# Reading a minibinder interface on a Methylosinus dioxygenase

A proline, the second of a back-to-back pair in a proline-rich loop, marks this site on the target, an Fe2OG dioxygenase domain-containing protein from Methylosinus.

Target sequence: MIAAATPAHVVIDGFLGAARAGELMQFALAHESEFSQSRFYTAEREARVDTSVRDSSHLLELGPLRAAFAASVDVVLARLARELNLCLPSETKKEIEMVRYGDGGFFKRHADAPPRPDGHDSVRALTLVYYFHALPKRFDGGALRLFSPDGFADIAPAYDRLVAFPSAAFHEVRPTRCASAFADGRFSINCWVRRAREGQSPSPSC

Starting 67-residue minibinder: MNRTLLVAYYNANADEIYIFKDEDGRYWAREDEDEIVEVPASDEDIKEAKMYVKLYESGEFYYTGDD

Predicted starting complex, target first:
């Protein structure tokens, strides 16, 4: 049997360490009421909230945690670009938010970039997902499924794990199973690194 | 020879990919942003292009990042 090629991704376990992962968990608990329903876009570029496609919530206001996380990403960014064979500019813009999946939470197959080029000056090039949760873990499922032309790979949402992959890669979040408490869910910090569209910038130094 | 745009998308490196189909059913790719040069599409490009076409026709292409 010929195994399908593994979709391109990098895993870094122990990315922040337990103390910082715990601080993220405490932050999430303190801001429960500020999480709002996650959205997605259709091929017609229409924003929607539709739990038959995506069932998760997110938090945009991370206070000082945003800059701290961005700095941690900067430490590994050159390595990630090299291992993924990506061309990233020396100056990058990052989008950062916290995401939670509760019981039955999921996200159907999607990409983190538009289906086709448009008039925007930049596009998401790299997606990073950092996982954390209450200890001991109170959920099952919730794997990140990354697709390639030949198959897929499931990546477990392990405590203190960073996963990085190209933003255009199709992926899904497998259903999460947990009890009803907010703390029981699967949490992550999602980070997207943008680059200028190829015709808008000098040749990248890769 | 008339070549009609079949699909455009971002590849894994966030490059803009354009796949065309001509009157004879051959597939062509635009490979270089510095000049408009179309070359025969690879089998992999054709396979990926067909996937995007199916997703568009089904209405099941979902994405994030247009905020």
């Amino acid at each position: 049997m010929i195994a399908a090629a593994t979709p391109a991704h990098v895993v870094i376990d122990g990315f922040l360490g337990a103390a910082r992962a715990g601080e993220l968990m405490q932050f999430a608990l303190a801001h429960e009421s500020e999480f709002s329903q996650s959205r997605f876009y259709t091929a017609e570029r229409e924003a929607r909230v539709d739990t038959s496609v995506r069932d998760s919530s997110h938090l945009l206001e991370l206070g000082p945690l945003r800059a701290a996380f961005a700095a941690s990403v900067d430490v590994v960014l050159a390595r990630l670009a090299r291992e993924l064979n990506l061309c990233l500019p020396s100056e990058t813009k990052k989008e950062i938010e916290m995401v939670r999946y509760g019981d039955g939470g999921f996200f159907k197959r999607h990409a983190d970039a538009p289906p086709r080029p448009d008039g925007h000056d930049s596009v998401r090039a790299l997606t990073l997902v950092y996982y954390f949760h209450a200890l001991p873990k109170r959920f099952d499922g919730g794997a990140l499924r990354l697709f390639s032309p030949d198959g897929f790979a499931d990546i477990a949402p392990a405590y203190d794990r960073l996963v990085a992959f190209p933003s255009a890669a199709f992926h899904e979040v497998r259903p999460t199973r947990c009890a009803s408490a907010f703390a029981d869910g699967r949490f992550s910090i999602n980070c997207w690194v943008r680059r200028a569209r190829e015709g808008q910038s000098p040749s990248p130094s890769c | 020879m008339n070549r009609t745009l079949l699909v455009a998308y971002y590849n894994a490196n966030a490059d803009e990919i354009y796949i065309f189909k001509d009157e004879d059913g051959r597939y062509w790719a635009r490979e270089d942003e510095d000049e408009i040069v179309e070359v025969p599409a690879s089998d992999e490009d054709i396979k990926e292009a067909k996937m995007y076409v199916k997703l568009y026709e089904s209405g099941e292409f979902y994405y994030t990042g247009d905020d």

Structures and effects alike come from computing and comparing modelled interfaces, not from measurement. Each variant edits the binder and is judged against the reference, the best design so far.

## 1. Tyr63→Trp

Q: What does Tyr63→Trp do in the binder's C-terminal loop?

A: It is predicted to be neutral, and the reference stands. Both rings lie against target Tyr41, Arg45 and Ala113 through Pro115. Tryptophan trades packing on target Thr42 for a hydrogen bond to its backbone.

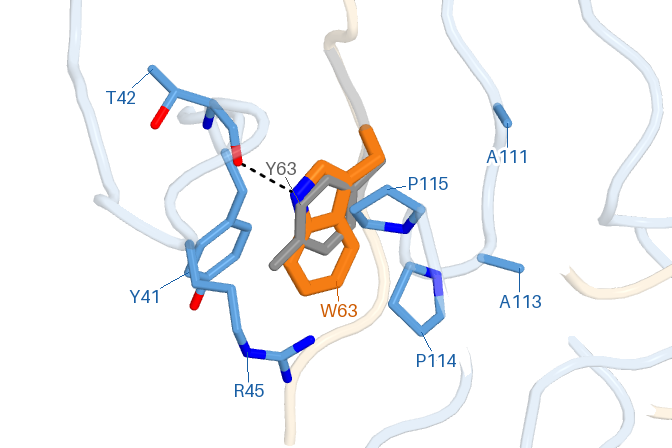
Tyr63→Trp, with the old side chain gray, the new one orange, and target residues including Tyr41, Thr42 and Pro115 blue. Each close-up shows one of several predicted models, with close polar atoms joined by dashes; some don't hold up in repeat predictions, and the text doesn't count them.

## 2. Ala12→Leu

Q: How does Ala12→Leu fare in the loop after strand 1?

A: Predicted affinity rises, and this variant becomes the reference. Alanine touches only target Pro166, while leucine also reaches Ala168 and Ala169, probably burying more of this nonpolar patch.

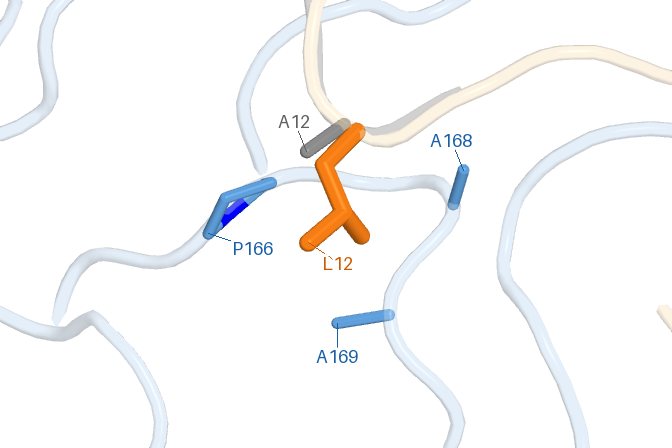
Ala12→Leu beside target Pro166, Ala168 and Ala169.

## 3. Leu55→Met

Q: What follows from Leu55→Met in helix 1?

A: The calculation disfavors it. Methionine keeps leucine's contact with target Phe170 and adds Arg109, but binder Tyr56 loses its packing and hydrogen bond with target Pro115. That neighboring loss may outweigh the gain.

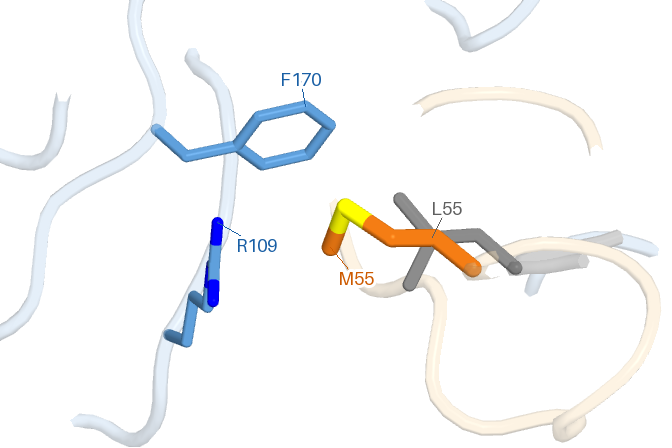
Leu55→Met with target Arg109 and Phe170.

## 4. Tyr62→Asp

Q: How does the C-terminal loop respond to Tyr62→Asp?

A: Predicted affinity falls sharply. Aspartate retains the contact with target Phe40 and the backbone bond to Ala111, but loses Val53. A short, charged side chain probably suits these hydrophobic neighbors poorly.

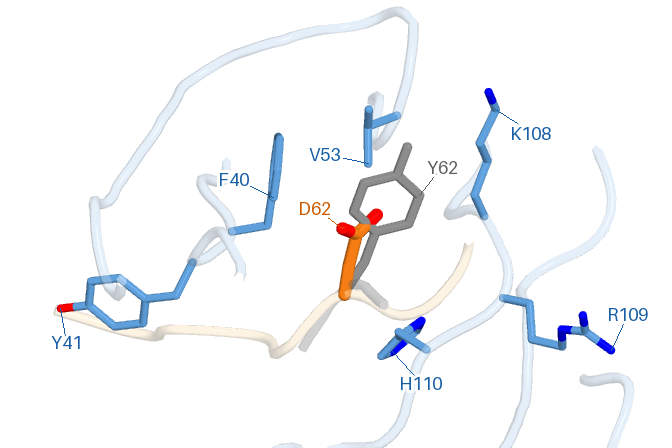
Tyr62→Asp near target Phe40, Val53 and Lys108.

## 5. Thr64→Trp

Q: What is the effect of Thr64→Trp in the same loop?

A: The edit is predicted to diminish binding. Tryptophan gains packing partners, including target Phe40 and Trp192, and hydrogen-bonds to Glu97. However, threonine's side-chain bonds to target Asp112 and Arg124 disappear, with Arg124 now held through the binder's backbone. Those polar links seem worth more than added bulk.

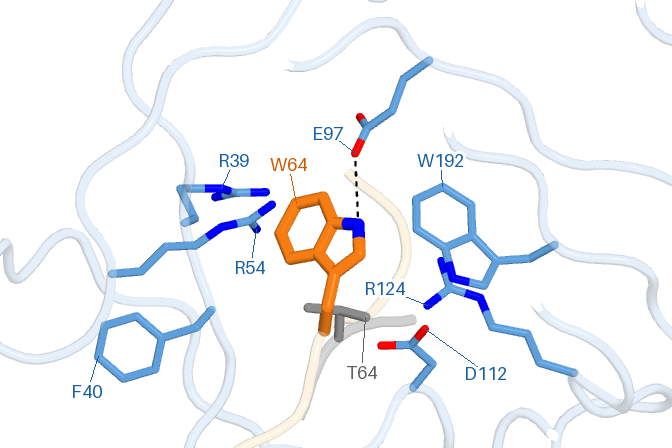
Thr64→Trp among target Glu97, Asp112, Arg124 and Trp192.

## 6. Tyr62→Pro

Q: What happens with the loop edit Tyr62→Pro?

A: This variant is a far poorer predicted binder. Proline still touches target Phe40 and Val53 and adds His110, but the backbone bond to Ala111 vanishes, as does that between binder Phe61 and target Ala43. Proline's rigid ring and missing amide hydrogen likely disrupt the backbone pairing.

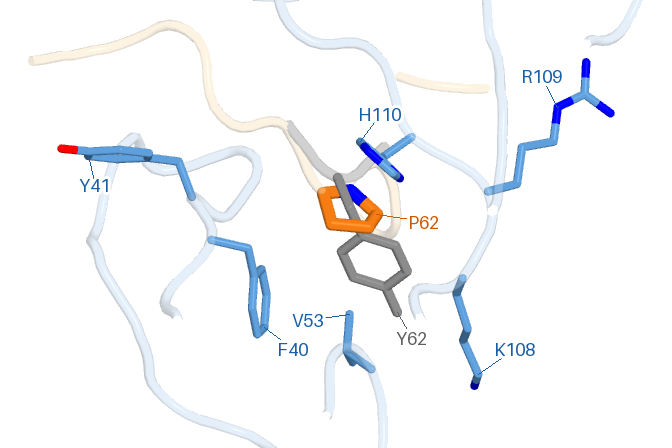
Tyr62→Pro with target Phe40, Val53 and His110.

## 7. Phe61→Val

Q: How does Phe61→Val, earlier in that loop, compare?

A: It is predicted to be deleterious. Phenylalanine spans target Ala43, Pro114, Pro115 and Phe170. Valine reaches only Ala43 and loses the backbone bond to it, apparently being too short to bridge these surfaces.

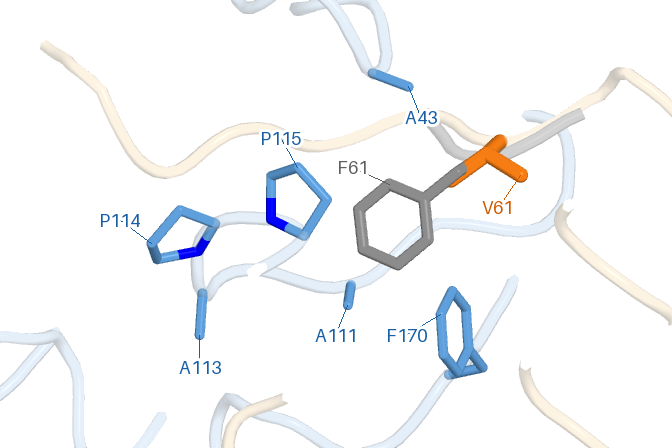
Phe61→Val amid target Ala43, Pro114, Pro115 and Phe170.

## 8. Tyr63→Trp

Q: With binder Leu12 in place, what does the loop edit Tyr63→Trp do?

A: It is predicted to boost binding and joins Leu12 in the reference. Tryptophan again keeps most of tyrosine's packing and hydrogen-bonds to the backbone of target Thr42. The same exchange is neutral in variant 1, so these contacts do not explain the difference.

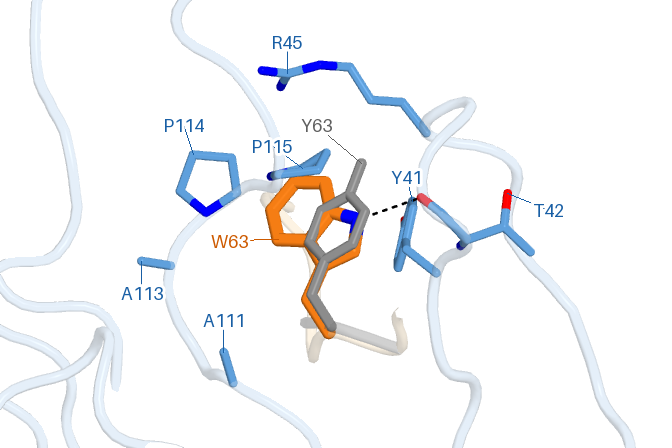
Tyr63→Trp alongside target Tyr41, Thr42, Arg45 and Pro115.

## 9. Glu33→Arg

Q: What comes of reversing a loop charge with Glu33→Arg?

A: Predicted affinity hardly moves, so Glu33 stays. Glutamate has no lasting target contact, and arginine only grazes target Glu198 and Ser203, probably too loosely for its charge to count.

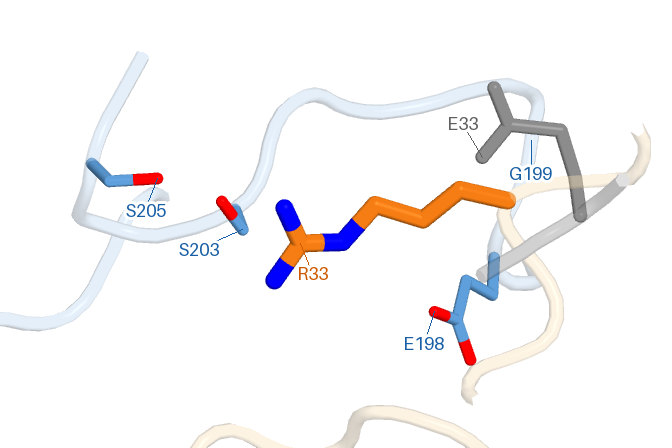
Glu33→Arg near target Glu198 and Ser203.

## 10. Trp63→Phe

Q: How does Trp63→Phe fare in the C-terminal loop?

A: It is strongly disfavored by the calculation. Phenylalanine packs much as tryptophan does but cannot hydrogen-bond to target Thr42, and binder Tyr18 loses touch with target Pro117. A polar group on the ring may help, although tyrosine also lacks the Thr42 bond, so that loss alone hardly explains so large a drop.

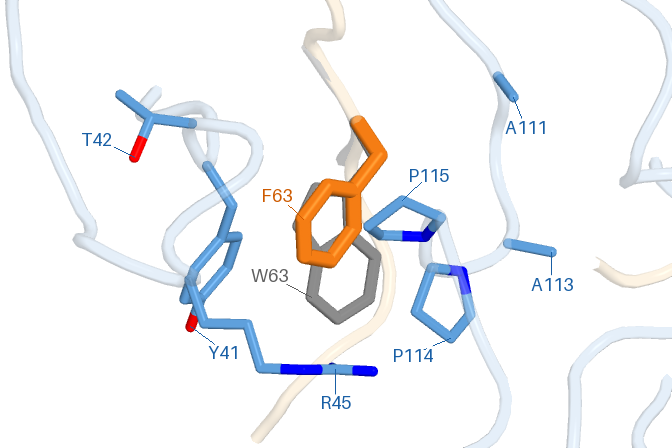
Trp63→Phe beside target Tyr41, Thr42 and Pro114.

## 11. Phe61→Tyr

Q: What does the loop edit Phe61→Tyr change?

A: The variant is a comparable predicted binder and is not carried forward. The ring still rests on target Pro114, Pro115 and Phe170, while packing on Ala43 gives way to hydrogen bonds with the Ala113 and Pro114 backbones. The shared ring seems to do most of the work.

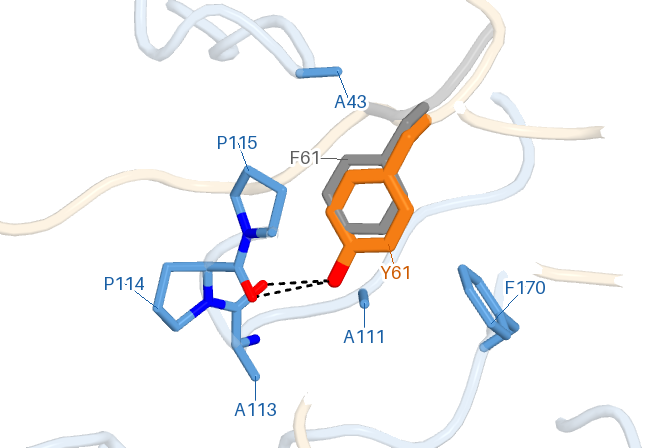
Phe61→Tyr with target Ala113, Pro114 and Phe170.

## 12. Tyr56→Glu

Q: What results from Tyr56→Glu in helix 1?

A: Predicted affinity falls. Tyrosine nestles against target Ala43, Pro115 and Arg116 and hydrogen-bonds to the Pro115 backbone. Glutamate merely brushes Pro115 and Arg116, plausibly because it offers neither a broad ring nor a hydrogen-bond donor.

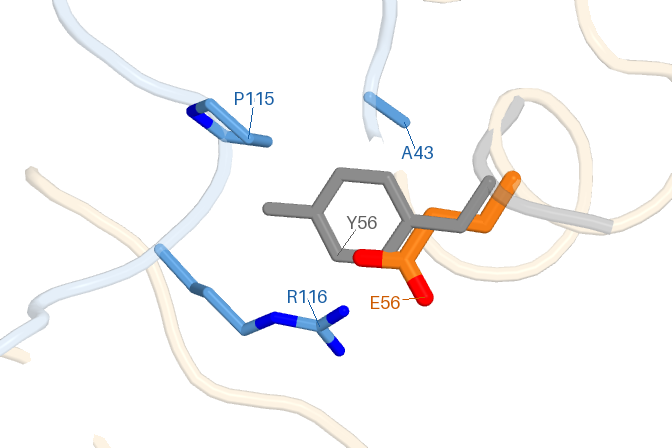
Tyr56→Glu facing target Ala43, Pro115 and Arg116.

## 13. Tyr62→Phe

Q: Does the loop edit Tyr62→Phe shift the prediction?

A: It is predicted to be neutral, and Tyr62 remains. Contacts with target Phe40 and Val53 and the backbone bond to Ala111 persist, suggesting that the hydroxyl is dispensable.

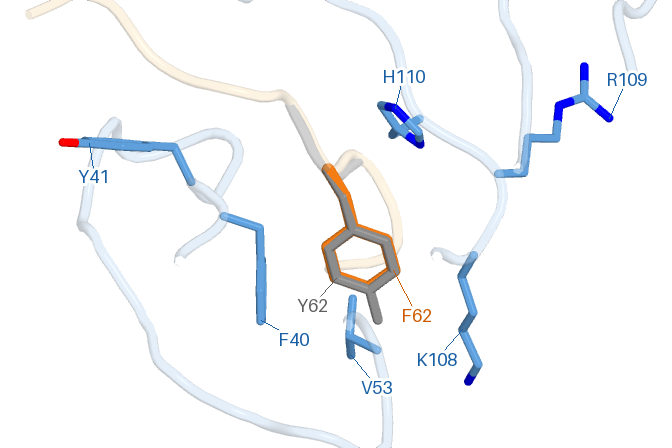
Tyr62→Phe next to target Phe40 and Val53.

## 14. Tyr56→Trp

Q: How does helix 1 respond to Tyr56→Trp?

A: The edit is predicted to diminish binding greatly. Tryptophan still covers target Ala43, Pro115 and Arg116 but loses the hydrogen bond to Pro115, which therefore seems important. Glutamate loses it too at less cost, so bulk may add a penalty that the contacts do not reveal.

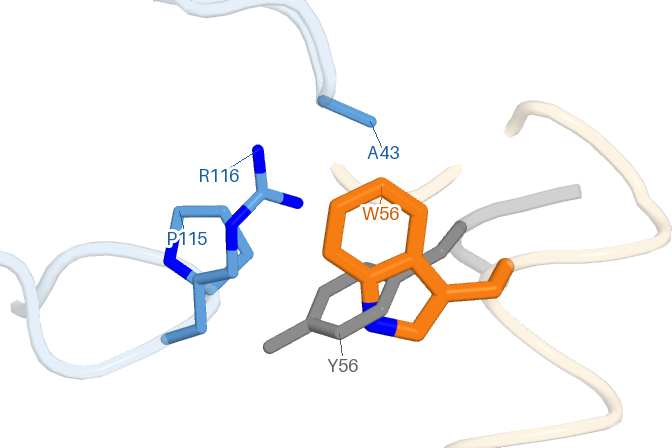
Tyr56→Trp against target Ala43, Pro115 and Arg116.

## 15. Leu12→Asn

Q: What does Leu12→Asn do in the loop after strand 1?

A: It makes a poorer predicted binder. Asparagine keeps target Pro166 but, like alanine, misses Ala168 and Ala169. Since it is close to leucine in size, nonpolar character probably matters as well as reach.

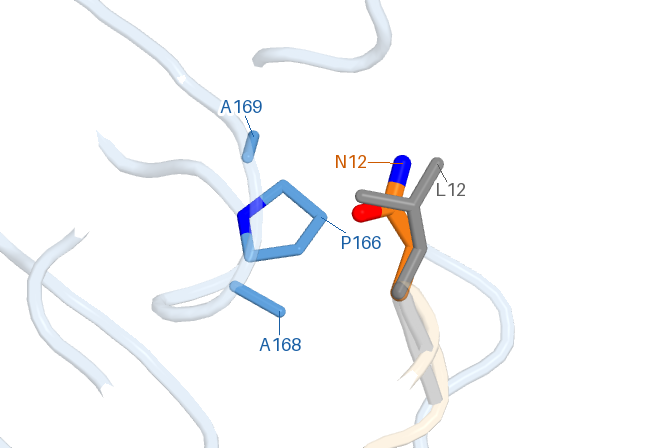
Leu12→Asn by target Pro166, Ala168 and Ala169.

## 16. Glu31→Leu

Q: How does Glu31→Leu fare in a mid-chain loop?

A: The calculation has no real preference, and the reference stands. Glutamate only skims target Glu198 and leucine finds no stable partner, so little seems to be at stake here.

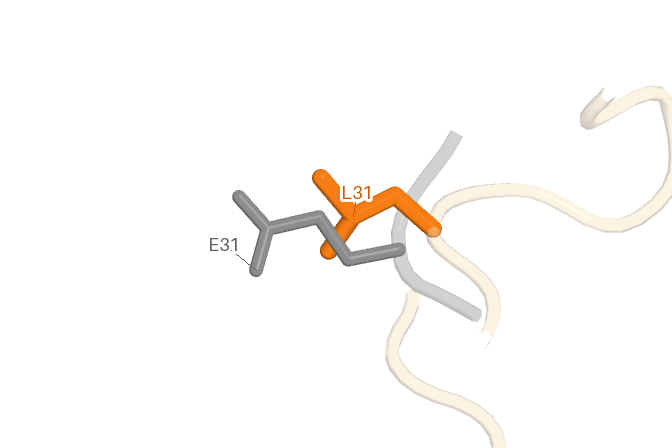
Glu31→Leu, with no target residue near enough to draw.

## 17. Glu16→Pro

Q: What is the effect of Glu16→Pro in strand 2?

A: Predicted affinity stays about level, and Glu16 is retained. Proline keeps the contact with target Pro117 but gives up the packing and salt bridge with Arg197, suggesting that this charge pair adds little overall.

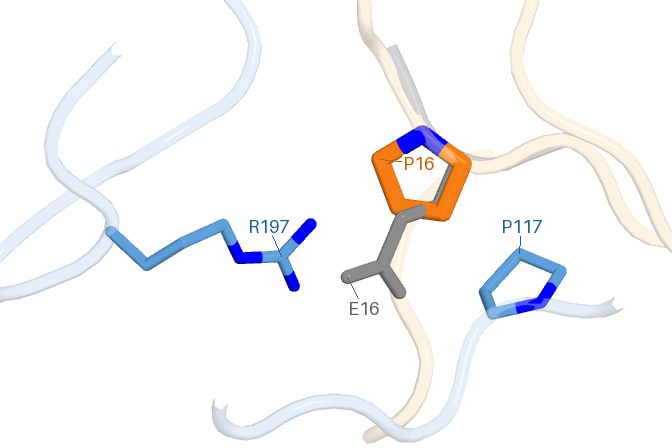
Glu16→Pro with target Pro117 and Arg197.

## 18. Tyr62→Met

Q: What happens with Tyr62→Met in the C-terminal loop?

A: The edit is predicted to be neutral and is not adopted. Methionine preserves the contacts with target Phe40, Val53 and Ala111, so an aromatic ring appears unnecessary. Binder Phe61 loses its backbone bond to target Ala43 without evident cost.

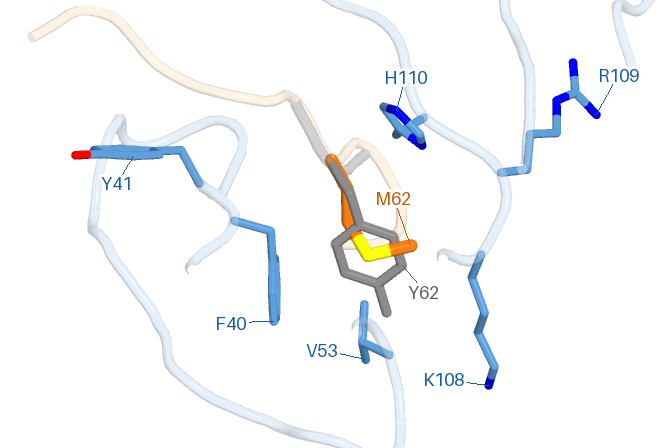
Tyr62→Met beside target Phe40 and Val53.

## What the target wants

The best design carries Ala12→Leu and Tyr63→Trp and is a far better predicted binder than the start, with a confidently modelled interface.

Final sequence: MNRTLLVAYYNLNADEIYIFKDEDGRYWAREDEDEIVEVPASDEDIKEAKMYVKLYESGEFYWTGDD

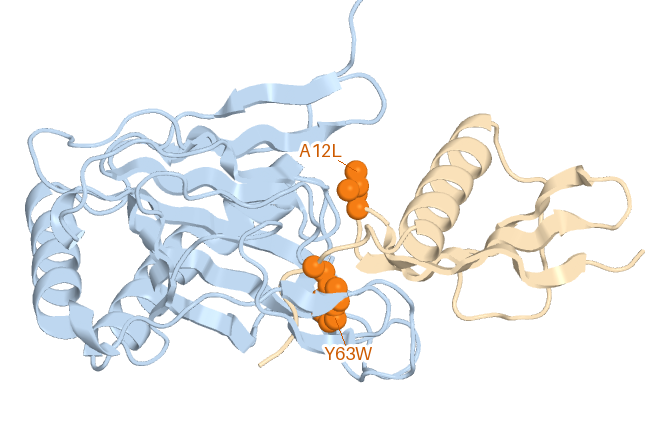
The whole final complex, with the target pale blue, the binder pale orange, and the edited side chains Leu12 and Trp63 as orange spheres.

The predictions favor a binder whose residues 61 to 64 pair with the target's backbone while fitting their side chains to its surface. They prefer phenylalanine or tyrosine at 61, bridging target Pro114, Pro115 and Phe170, and a sizable hydrophobic residue at 62, against Phe40 and Val53. Tryptophan leads at 63, at least alongside binder Leu12, and threonine at 64 supplies hydrogen bonds to target Asp112 and Arg124.

Outside that loop, the calculation favors leucine at 12 for the nonpolar patch around target Ala168, leucine at 55 against target Phe170, and tyrosine at 56 for its bond to target Pro115. The edits tried at binder positions 16, 31 and 33 make little predicted difference.

The predictions weigh most heavily against aspartate or proline at 62, phenylalanine at 63 and tryptophan at 56. They also disfavor asparagine at 12, methionine at 55, glutamate at 56, valine at 61 and tryptophan at 64.